User: How can a helical minibinder cover exposed strand backbone and oily side chains while accommodating the charges around them? That is the problem posed by this site on a CxxC motif-containing protein from Alkalibacter.

Target: MGEIKKYTCVVCPKGCSLLVEKTKDEIIVTGQKCPRGVVYGKTEMTDPRRVITSTVAVAGGKEPITSVKTTAGVPKAQIFDVMSTINSVHLKSPCKRGDVIIKNINGTGADLVVTRSC

Starting binder: RRRLIRILRRRFSPRMAQAVERLIRLHESFRRRRRRLGRAEKRELIRRFQEVLRQMHREVTENPEDYRAYNFVISAIFN

Predicted complex (target, then binder):
């Protein structure tokens, strides 16, 4: 049985309304105005990922918390496991925007980095 | 910052906008302290941040457009 889902393409400002149908043998994307919409729709249907922006505790700094993000999308199914790992992080001041806190967090291929110097 | 909240309310559900507003208020409460926070106070405020962010992720995980906008807004609050 085919699975059909609707997504809004976020590749460009046009915001195409995509219709993505998955069957056993293929994935069909319609509604795109450019080829990148096809790639986006297929990826979202088969391997949805999200970049996580969150916070971590900071010791010895001006503020007790700073912002962090993953450098790439992590699998949607792993978001909350990744958030648990992020929530266990305690940085020591000073820290700089761009500092890598954890490489390959939870085996996702994404790194956790500081987004605000502390 | 009030402009950021207005943009959120136009683009996102009232529930998501409300959660972002709570996070902004929590961040501001850290900044208003005139003295260094005690260890217990720091843990409590950090826990409250963690709880709010987890709830926001729960609400927006299914919609990639909302999730991208959530990430942008949170980054803007701290930058």
């Amino acid at each position: 049985m085919g699975e059909i889902k609707k997504y809004t393409c976020v590749v460009c400002p046009k915001g195409c309304s995509l219709l993505v149908e998955k069957t056993k043998d293929e994935i069909i994307v319609t509604g795109q105005k450019c080829p990148r919409g096809v790639v986006y729709g297929k990826t979202e249907m088969t391997d949805p990922r999200r970049v996580i922006t969150s916070t971590v505790a900071v010791a010895g700094g001006k503020e007790p918390i700073t912002s962090v993000k993953t450098t790439a999308g992590v699998p949607k199914a792993q978001i909350f496991d990744v958030m648990s790992t992020i929530n266990s992080v305690h940085l020591k001041s000073p820290c700089k925007r761009g500092d890598v806190i954890i490489k390959n967090i939870n085996g996702t291929g994404a790194d956790l980095v500081v987004t605000r110097s502390c | 910052r009030r402009r950021l909240i207005r943009i959120l309310r136009r683009r996102f559900s009232p529930r998501m906008a409300q959660a972002v507003e709570r996070l902004i208020r929590l961040h501001e409460s850290f900044r208003r302290r005139r003295r260094r926070l005690g260890r217990a106070e720091k843990r409590e405020l950090i826990r409250r941040f963690q709880e709010v962010l987890r709830q926001m992720h729960r609400e927006v995980t299914e919609n990639p457009e909302d999730y991208r906008a959530y990430n942008f807004v949170i980054s803007a609050i701290f930058n």

Reply: It needs hydrogen-bond partners for the backbone and close-fitting nonpolar surfaces. Every structure here is computed, and each outcome comes from comparing modelled interfaces, with nothing measured.

User: If binder Arg31 goes to His, Gln50 to Thr and Pro64 to Leu, is binding stronger or weaker?

Reply: Much weaker, by prediction. Originally, these residues pair with target Glu63, hydrogen-bond to Asn87 and rest against Glu44 and Arg50, respectively. The variant has no reliable placement, so no culprit emerges.

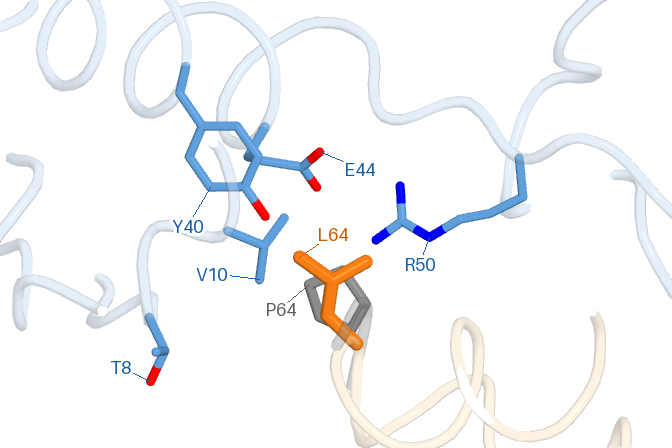
Binder Pro64 to Leu near target Glu44 and Arg50, with the old side chain gray, the new orange and target residues blue. Each close-up shows one of several predicted models, with close polar atoms joined by dashes; the text counts only contacts that most of the models share.

User: Is Phe30 to Gly, Gln50 to Lys, Leu53 to Val and Arg54 to Lys worth pursuing?

Reply: No, predicted binding is far worse, with no dependable pose. Glycine removes a ring lying on target Pro64 and Ile65 and may loosen the helix, but the swaps are inseparable.

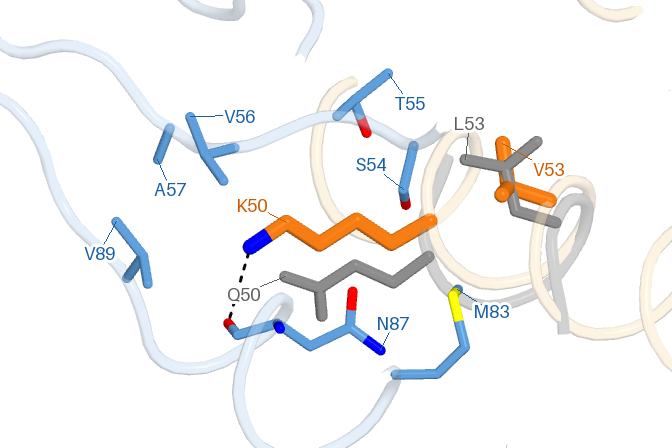
Binder Gln50 to Lys and Leu53 to Val near target Ser54, Thr55 and Asn87.

User: How do Arg31 to Gly, Ile46 to Phe and Arg68 to Ile change engagement?

Reply: They weaken it greatly in the model, leaving placement uncertain. Glycine cannot form the salt bridge to target Glu63, and phenylalanine might crowd target Ala57, where isoleucine fits.

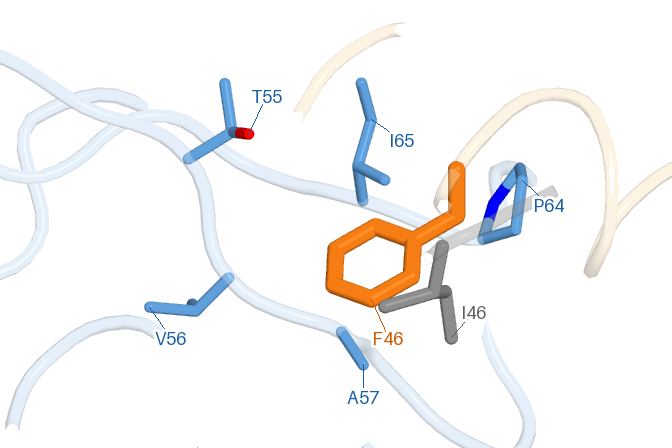
Binder Ile46 to Phe near target Ala57, Pro64 and Ile65.

User: Stronger or weaker with Phe49 to His, Gln50 to Asn, Arg54 to Ile and Thr61 to Ile?

Reply: Weaker, as predicted. The binder shifts. Its Ile61 reaches target Phe80, but its Ile54 loses that ring, and the polar links to target Asn87, Arg50 and Lys76 disappear.

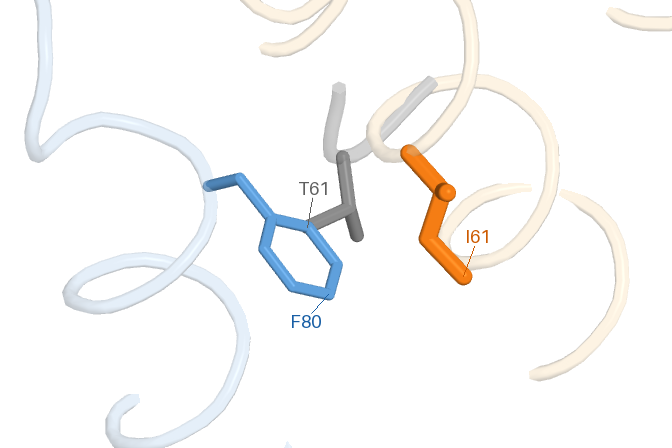
Binder Thr61 to Ile beside target Phe80, with the old binder overlaid on the new pose.

User: Is Arg58 to Val promising?

Reply: No, it is expected to bind worse. Valine sits against target Phe80, which arginine only grazes, yet binder Tyr70 and Asn71 lose hydrogen bonds to the target's Thr53 backbone. The local contacts don't explain that distant loss.

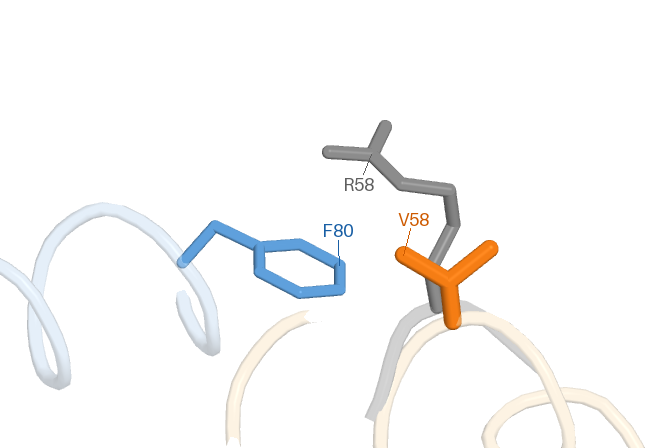
Binder Arg58 to Val beside target Phe80.

User: What do Asn71 to Asp, Ile74 to Val and Phe78 to Arg do?

Reply: They sharply weaken modelled engagement, and the pose moves. Binder Asn71 hydrogen-bonds to target Val51 and Thr53, whereas aspartate, lacking a side-chain donor, barely reaches Thr53. Binder Phe78 covers target Thr55, Ile65, Ser67 and Arg116, whereas arginine finds no lasting contact. Both losses plausibly matter.

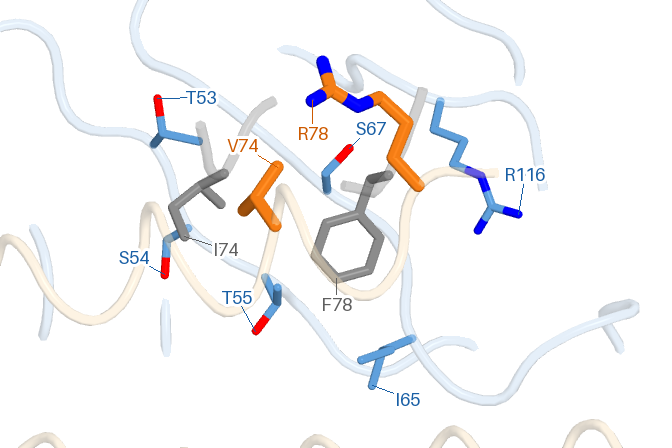
Binder Phe78 to Arg and Ile74 to Val near target Thr53, Ile65, Ser67 and Arg116.

User: With Gln50 to Ser, Glu62 to Gln and Arg68 to Leu, stronger or weaker?

Reply: Far weaker in the prediction, without a trustworthy pose. Glutamine removes the charge pairing with target Lys76, while the other swaps alter partners of target Asn87 and Val10. Any could contribute.

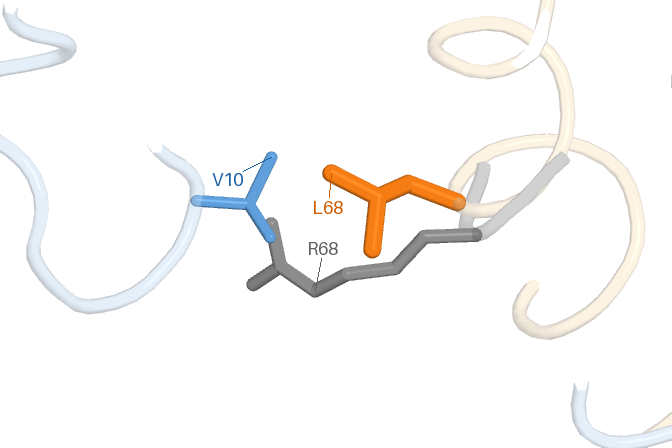
Binder Arg68 to Leu near target Val10, with the variant overlaid on the earlier pose.

User: Is Gln50 to Met, Arg54 to Asp and Pro64 to Val worth pursuing?

Reply: No, computed binding is far worse, and placement is unresolved. Methionine gives up glutamine's hydrogen bond to target Asn87, and aspartate probably suits target Phe80 less than arginine's long chain does.

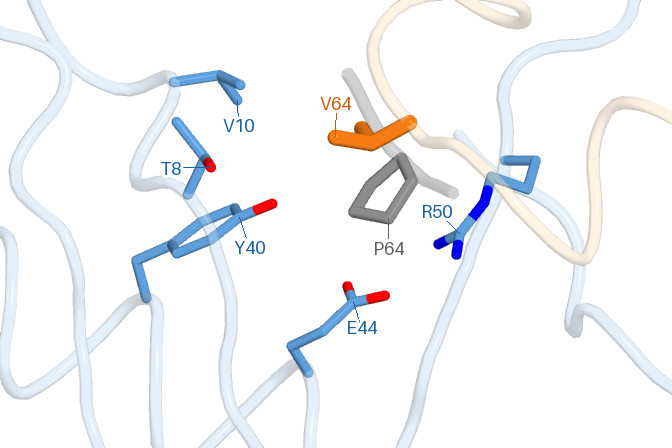
Binder Pro64 to Val near target Glu44 and Arg50, with the variant overlaid on the earlier pose.

User: How do His27 to Phe, Lys42 to Val, Leu53 to Ala and Asn79 to Gln affect engagement?

Reply: They weaken predicted engagement. Binder Phe27 gains target Ile65, but alanine loses leucine's packing on target Ser54 and Thr55, perhaps leaving a gap.

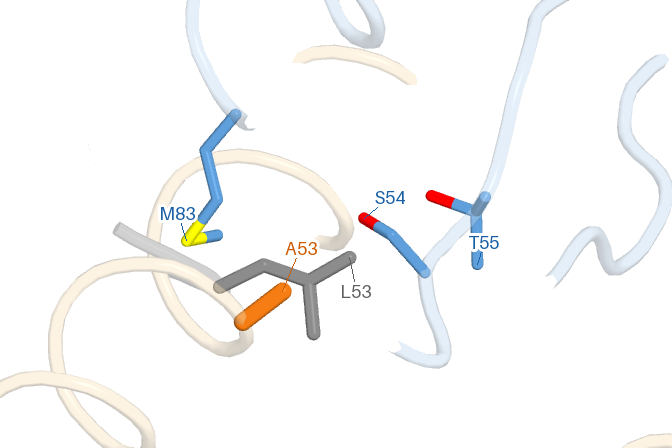
Binder Leu53 to Ala near target Ser54, Thr55 and Met83.

User: Stronger or weaker with Ile46 to Leu, Arg54 to Phe and Tyr70 to Ser?

Reply: Weaker, in the model. Phenylalanine adds target Met83 to the Phe80 contact, but serine loses tyrosine's hydrogen bond to the target's Thr53 backbone, and binder Arg31 loses its salt bridge. Those losses may outweigh the packing.

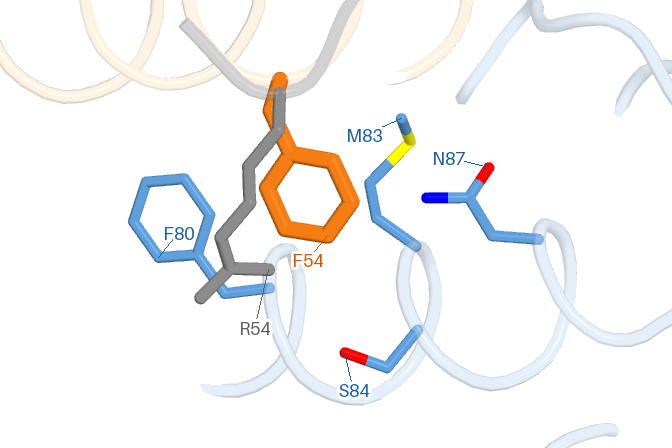
Binder Arg54 to Phe near target Phe80 and Met83.

User: Is His57 to Val worth pursuing?

Reply: Not for binding, which is predicted to stay about level. Both residues touch target Phe80 and Met83, suggesting that this spot needs coverage more than histidine's polar ring.

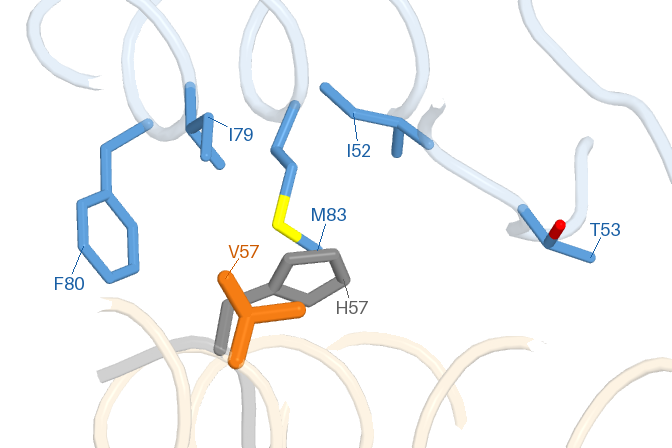
Binder His57 to Val near target Phe80 and Met83.

User: How does Thr61 to Tyr change engagement?

Reply: It strengthens predicted engagement. Threonine touches target Lys76 and makes a backbone hydrogen bond to Arg50. Tyrosine instead bonds to the target's Lys76 backbone and spreads across Lys76, Ile79 and Phe80. That broader cover apparently outweighs binder Asn71 losing a backbone partner. This becomes the working design, replacing the start.

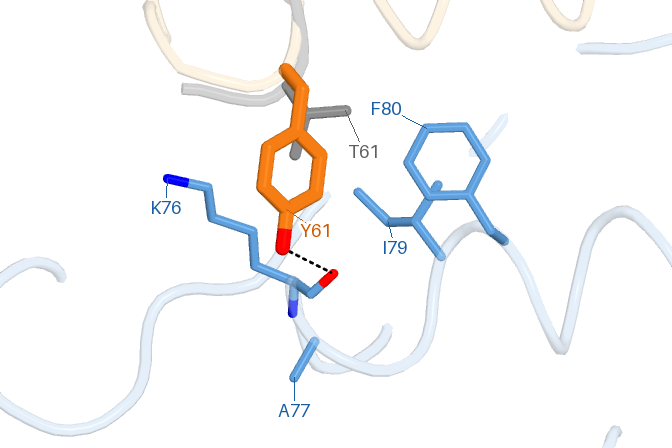
Binder Thr61 to Tyr near target Lys76, Ile79 and Phe80.

User: If Tyr67 then goes to Val, stronger or weaker?

Reply: Much weaker, by prediction, with no credible pose. Tyrosine lies against target Arg50 and Ile79, and valine is probably too short to span them.

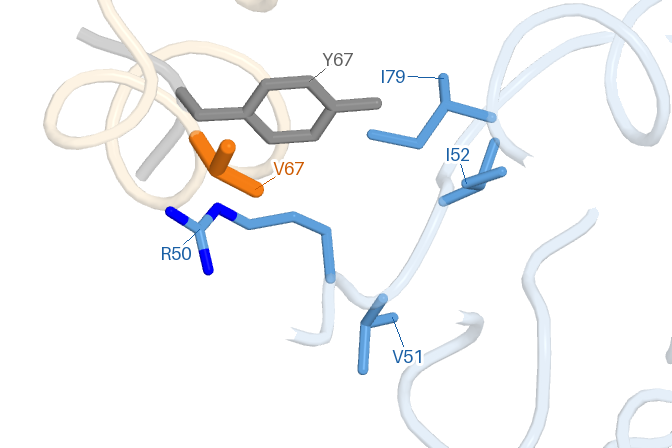
Binder Tyr67 to Val near target Arg50 and Ile79.

User: Is Arg31 to Ala, Lys42 to Ile, Glu62 to Asp and Ile74 to Val promising?

Reply: No, modelled binding is worse. The latter three keep their partners, but alanine forfeits the salt bridge to target Glu63, and binder Phe78 stops packing against target Arg116. Either loss could matter.

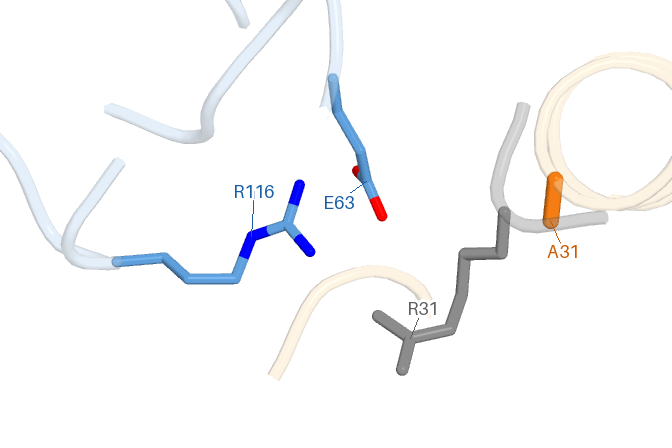
Binder Arg31 to Ala near target Glu63 and Arg116.

User: What do Arg54 to Trp, Pro64 to Ala and Tyr67 to Phe do?

Reply: They strengthen computed engagement. Tryptophan extends the contact with target Phe80 to Met83. Phenylalanine retains target Arg50 and Ile79, suggesting that the ring matters more than the hydroxyl. Alanine, like proline in the working design, only brushes the target, and binder Asn71 regains its Thr53 backbone bond. No swap earns sole credit, and all three join the working design.

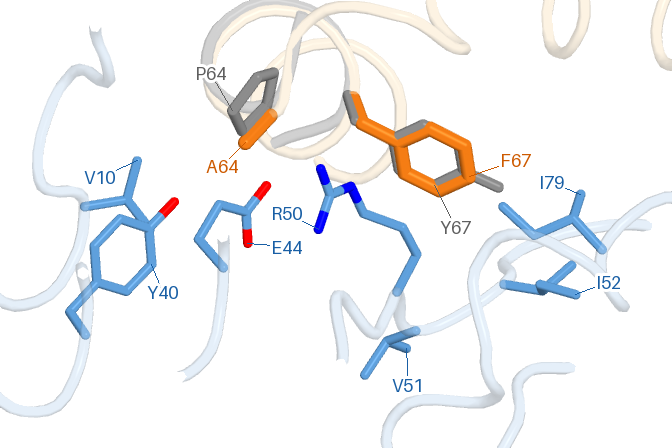
Binder Tyr67 to Phe and Pro64 to Ala near target Glu44, Arg50 and Ile79.

User: Stronger or weaker with His27 to Tyr, Ile46 to Val, Leu53 to Gln and His57 to Val?

Reply: Stronger, as modelled. Tyrosine hydrogen-bonds to target Glu63 and Arg116, which histidine scarcely reaches. Glutamine hydrogen-bonds to target Ser54 and Thr55, where leucine only packs. Binder Val46 adds target Ile65, and Val57 keeps Phe80 and Met83. Bonds to the target's Asn87 and Lys76 backbones are lost, but the new ones plausibly compensate. All four enter the working design.

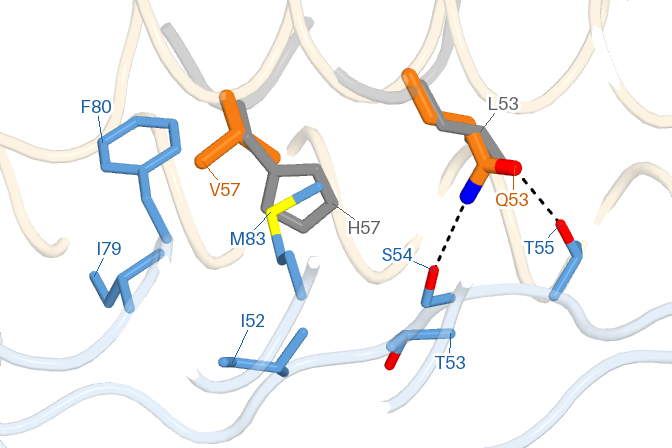
Binder His57 to Val and Leu53 to Gln near target Ser54, Thr55, Phe80 and Met83.

User: Is Arg34 to Val, Tyr70 to Ala and Asn71 to Asp worth pursuing?

Reply: No, it is predicted to bind worse. Alanine loses tyrosine's bond to the target's Thr53 backbone. Aspartate keeps a bond there but drops those to target Val51 and the Thr53 side chain. The thinner network is a likely cause, since binder position 34 hardly touches the target.

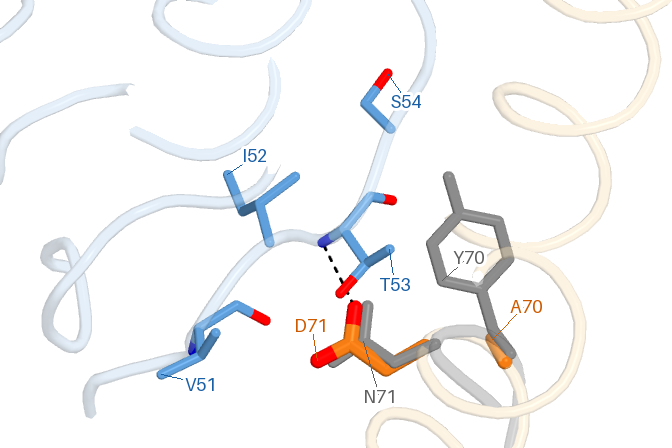
Binder Asn71 to Asp and Tyr70 to Ala near target Val51 and Thr53.

User: How does Glu65 to Arg change engagement?

Reply: Predicted engagement is about unchanged. Contact moves from target Thr8 to Val10, with no salt bridge either way, so charge seems unimportant here. The working design keeps glutamate.

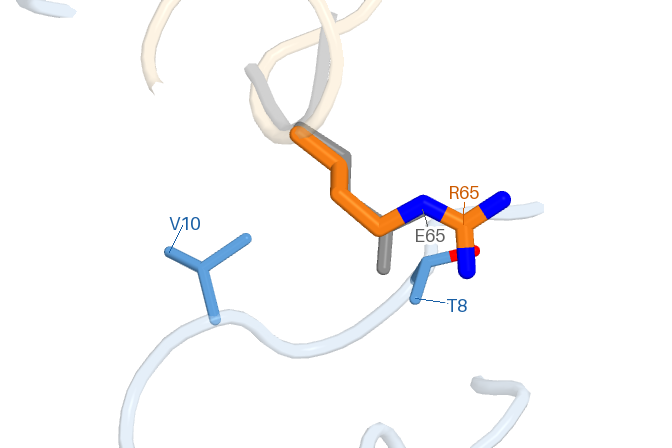
Binder Glu65 to Arg near target Thr8 and Val10.

User: Which design is best overall?

Reply: The one carrying Tyr27, Val46, Gln53, Trp54, Val57, Tyr61, Ala64 and Phe67. Its interface is confidently modelled, and its predicted binding far exceeds the start's.

Final binder: RRRLIRILRRRFSPRMAQAVERLIRLYESFRRRRRRLGRAEKRELVRRFQEVQWQMVREVYENAEDFRAYNFVISAIFN

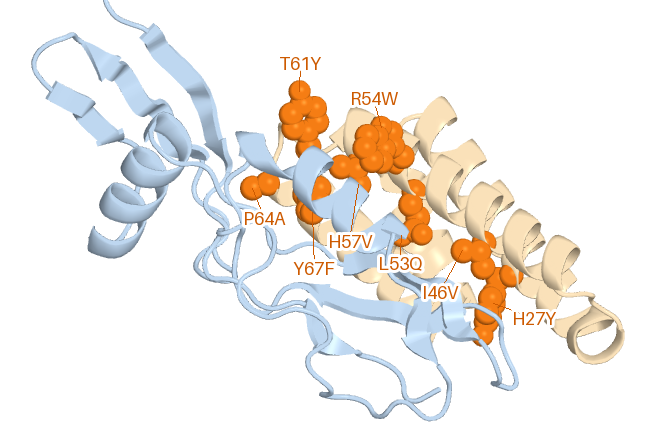
The final complex, with the target pale blue, the binder pale orange and side chains differing from the start as orange spheres.

User: What does this target want from a binder?

Reply: The predictions favor aromatic rings at binder positions 54, 61 and 67, covering target Arg50, Ile79, Phe80 and Met83, with valine sufficient at 57. They favor hydrogen bonding from binder Gln53, Tyr70 and Asn71 along target Val51 to Thr55. Around target Ile65, binder Val46, Phe49 and Phe78 supply nonpolar packing, while at the edges binder Tyr27 bonds to target Glu63 and Arg116, and binder Glu62 pairs with target Lys76.

Single swaps argue against valine at binder 58 or 67. More tentatively, because the swaps come in groups, the predictions discourage small residues at 53 or 70, aspartate at 71 and arginine at 78.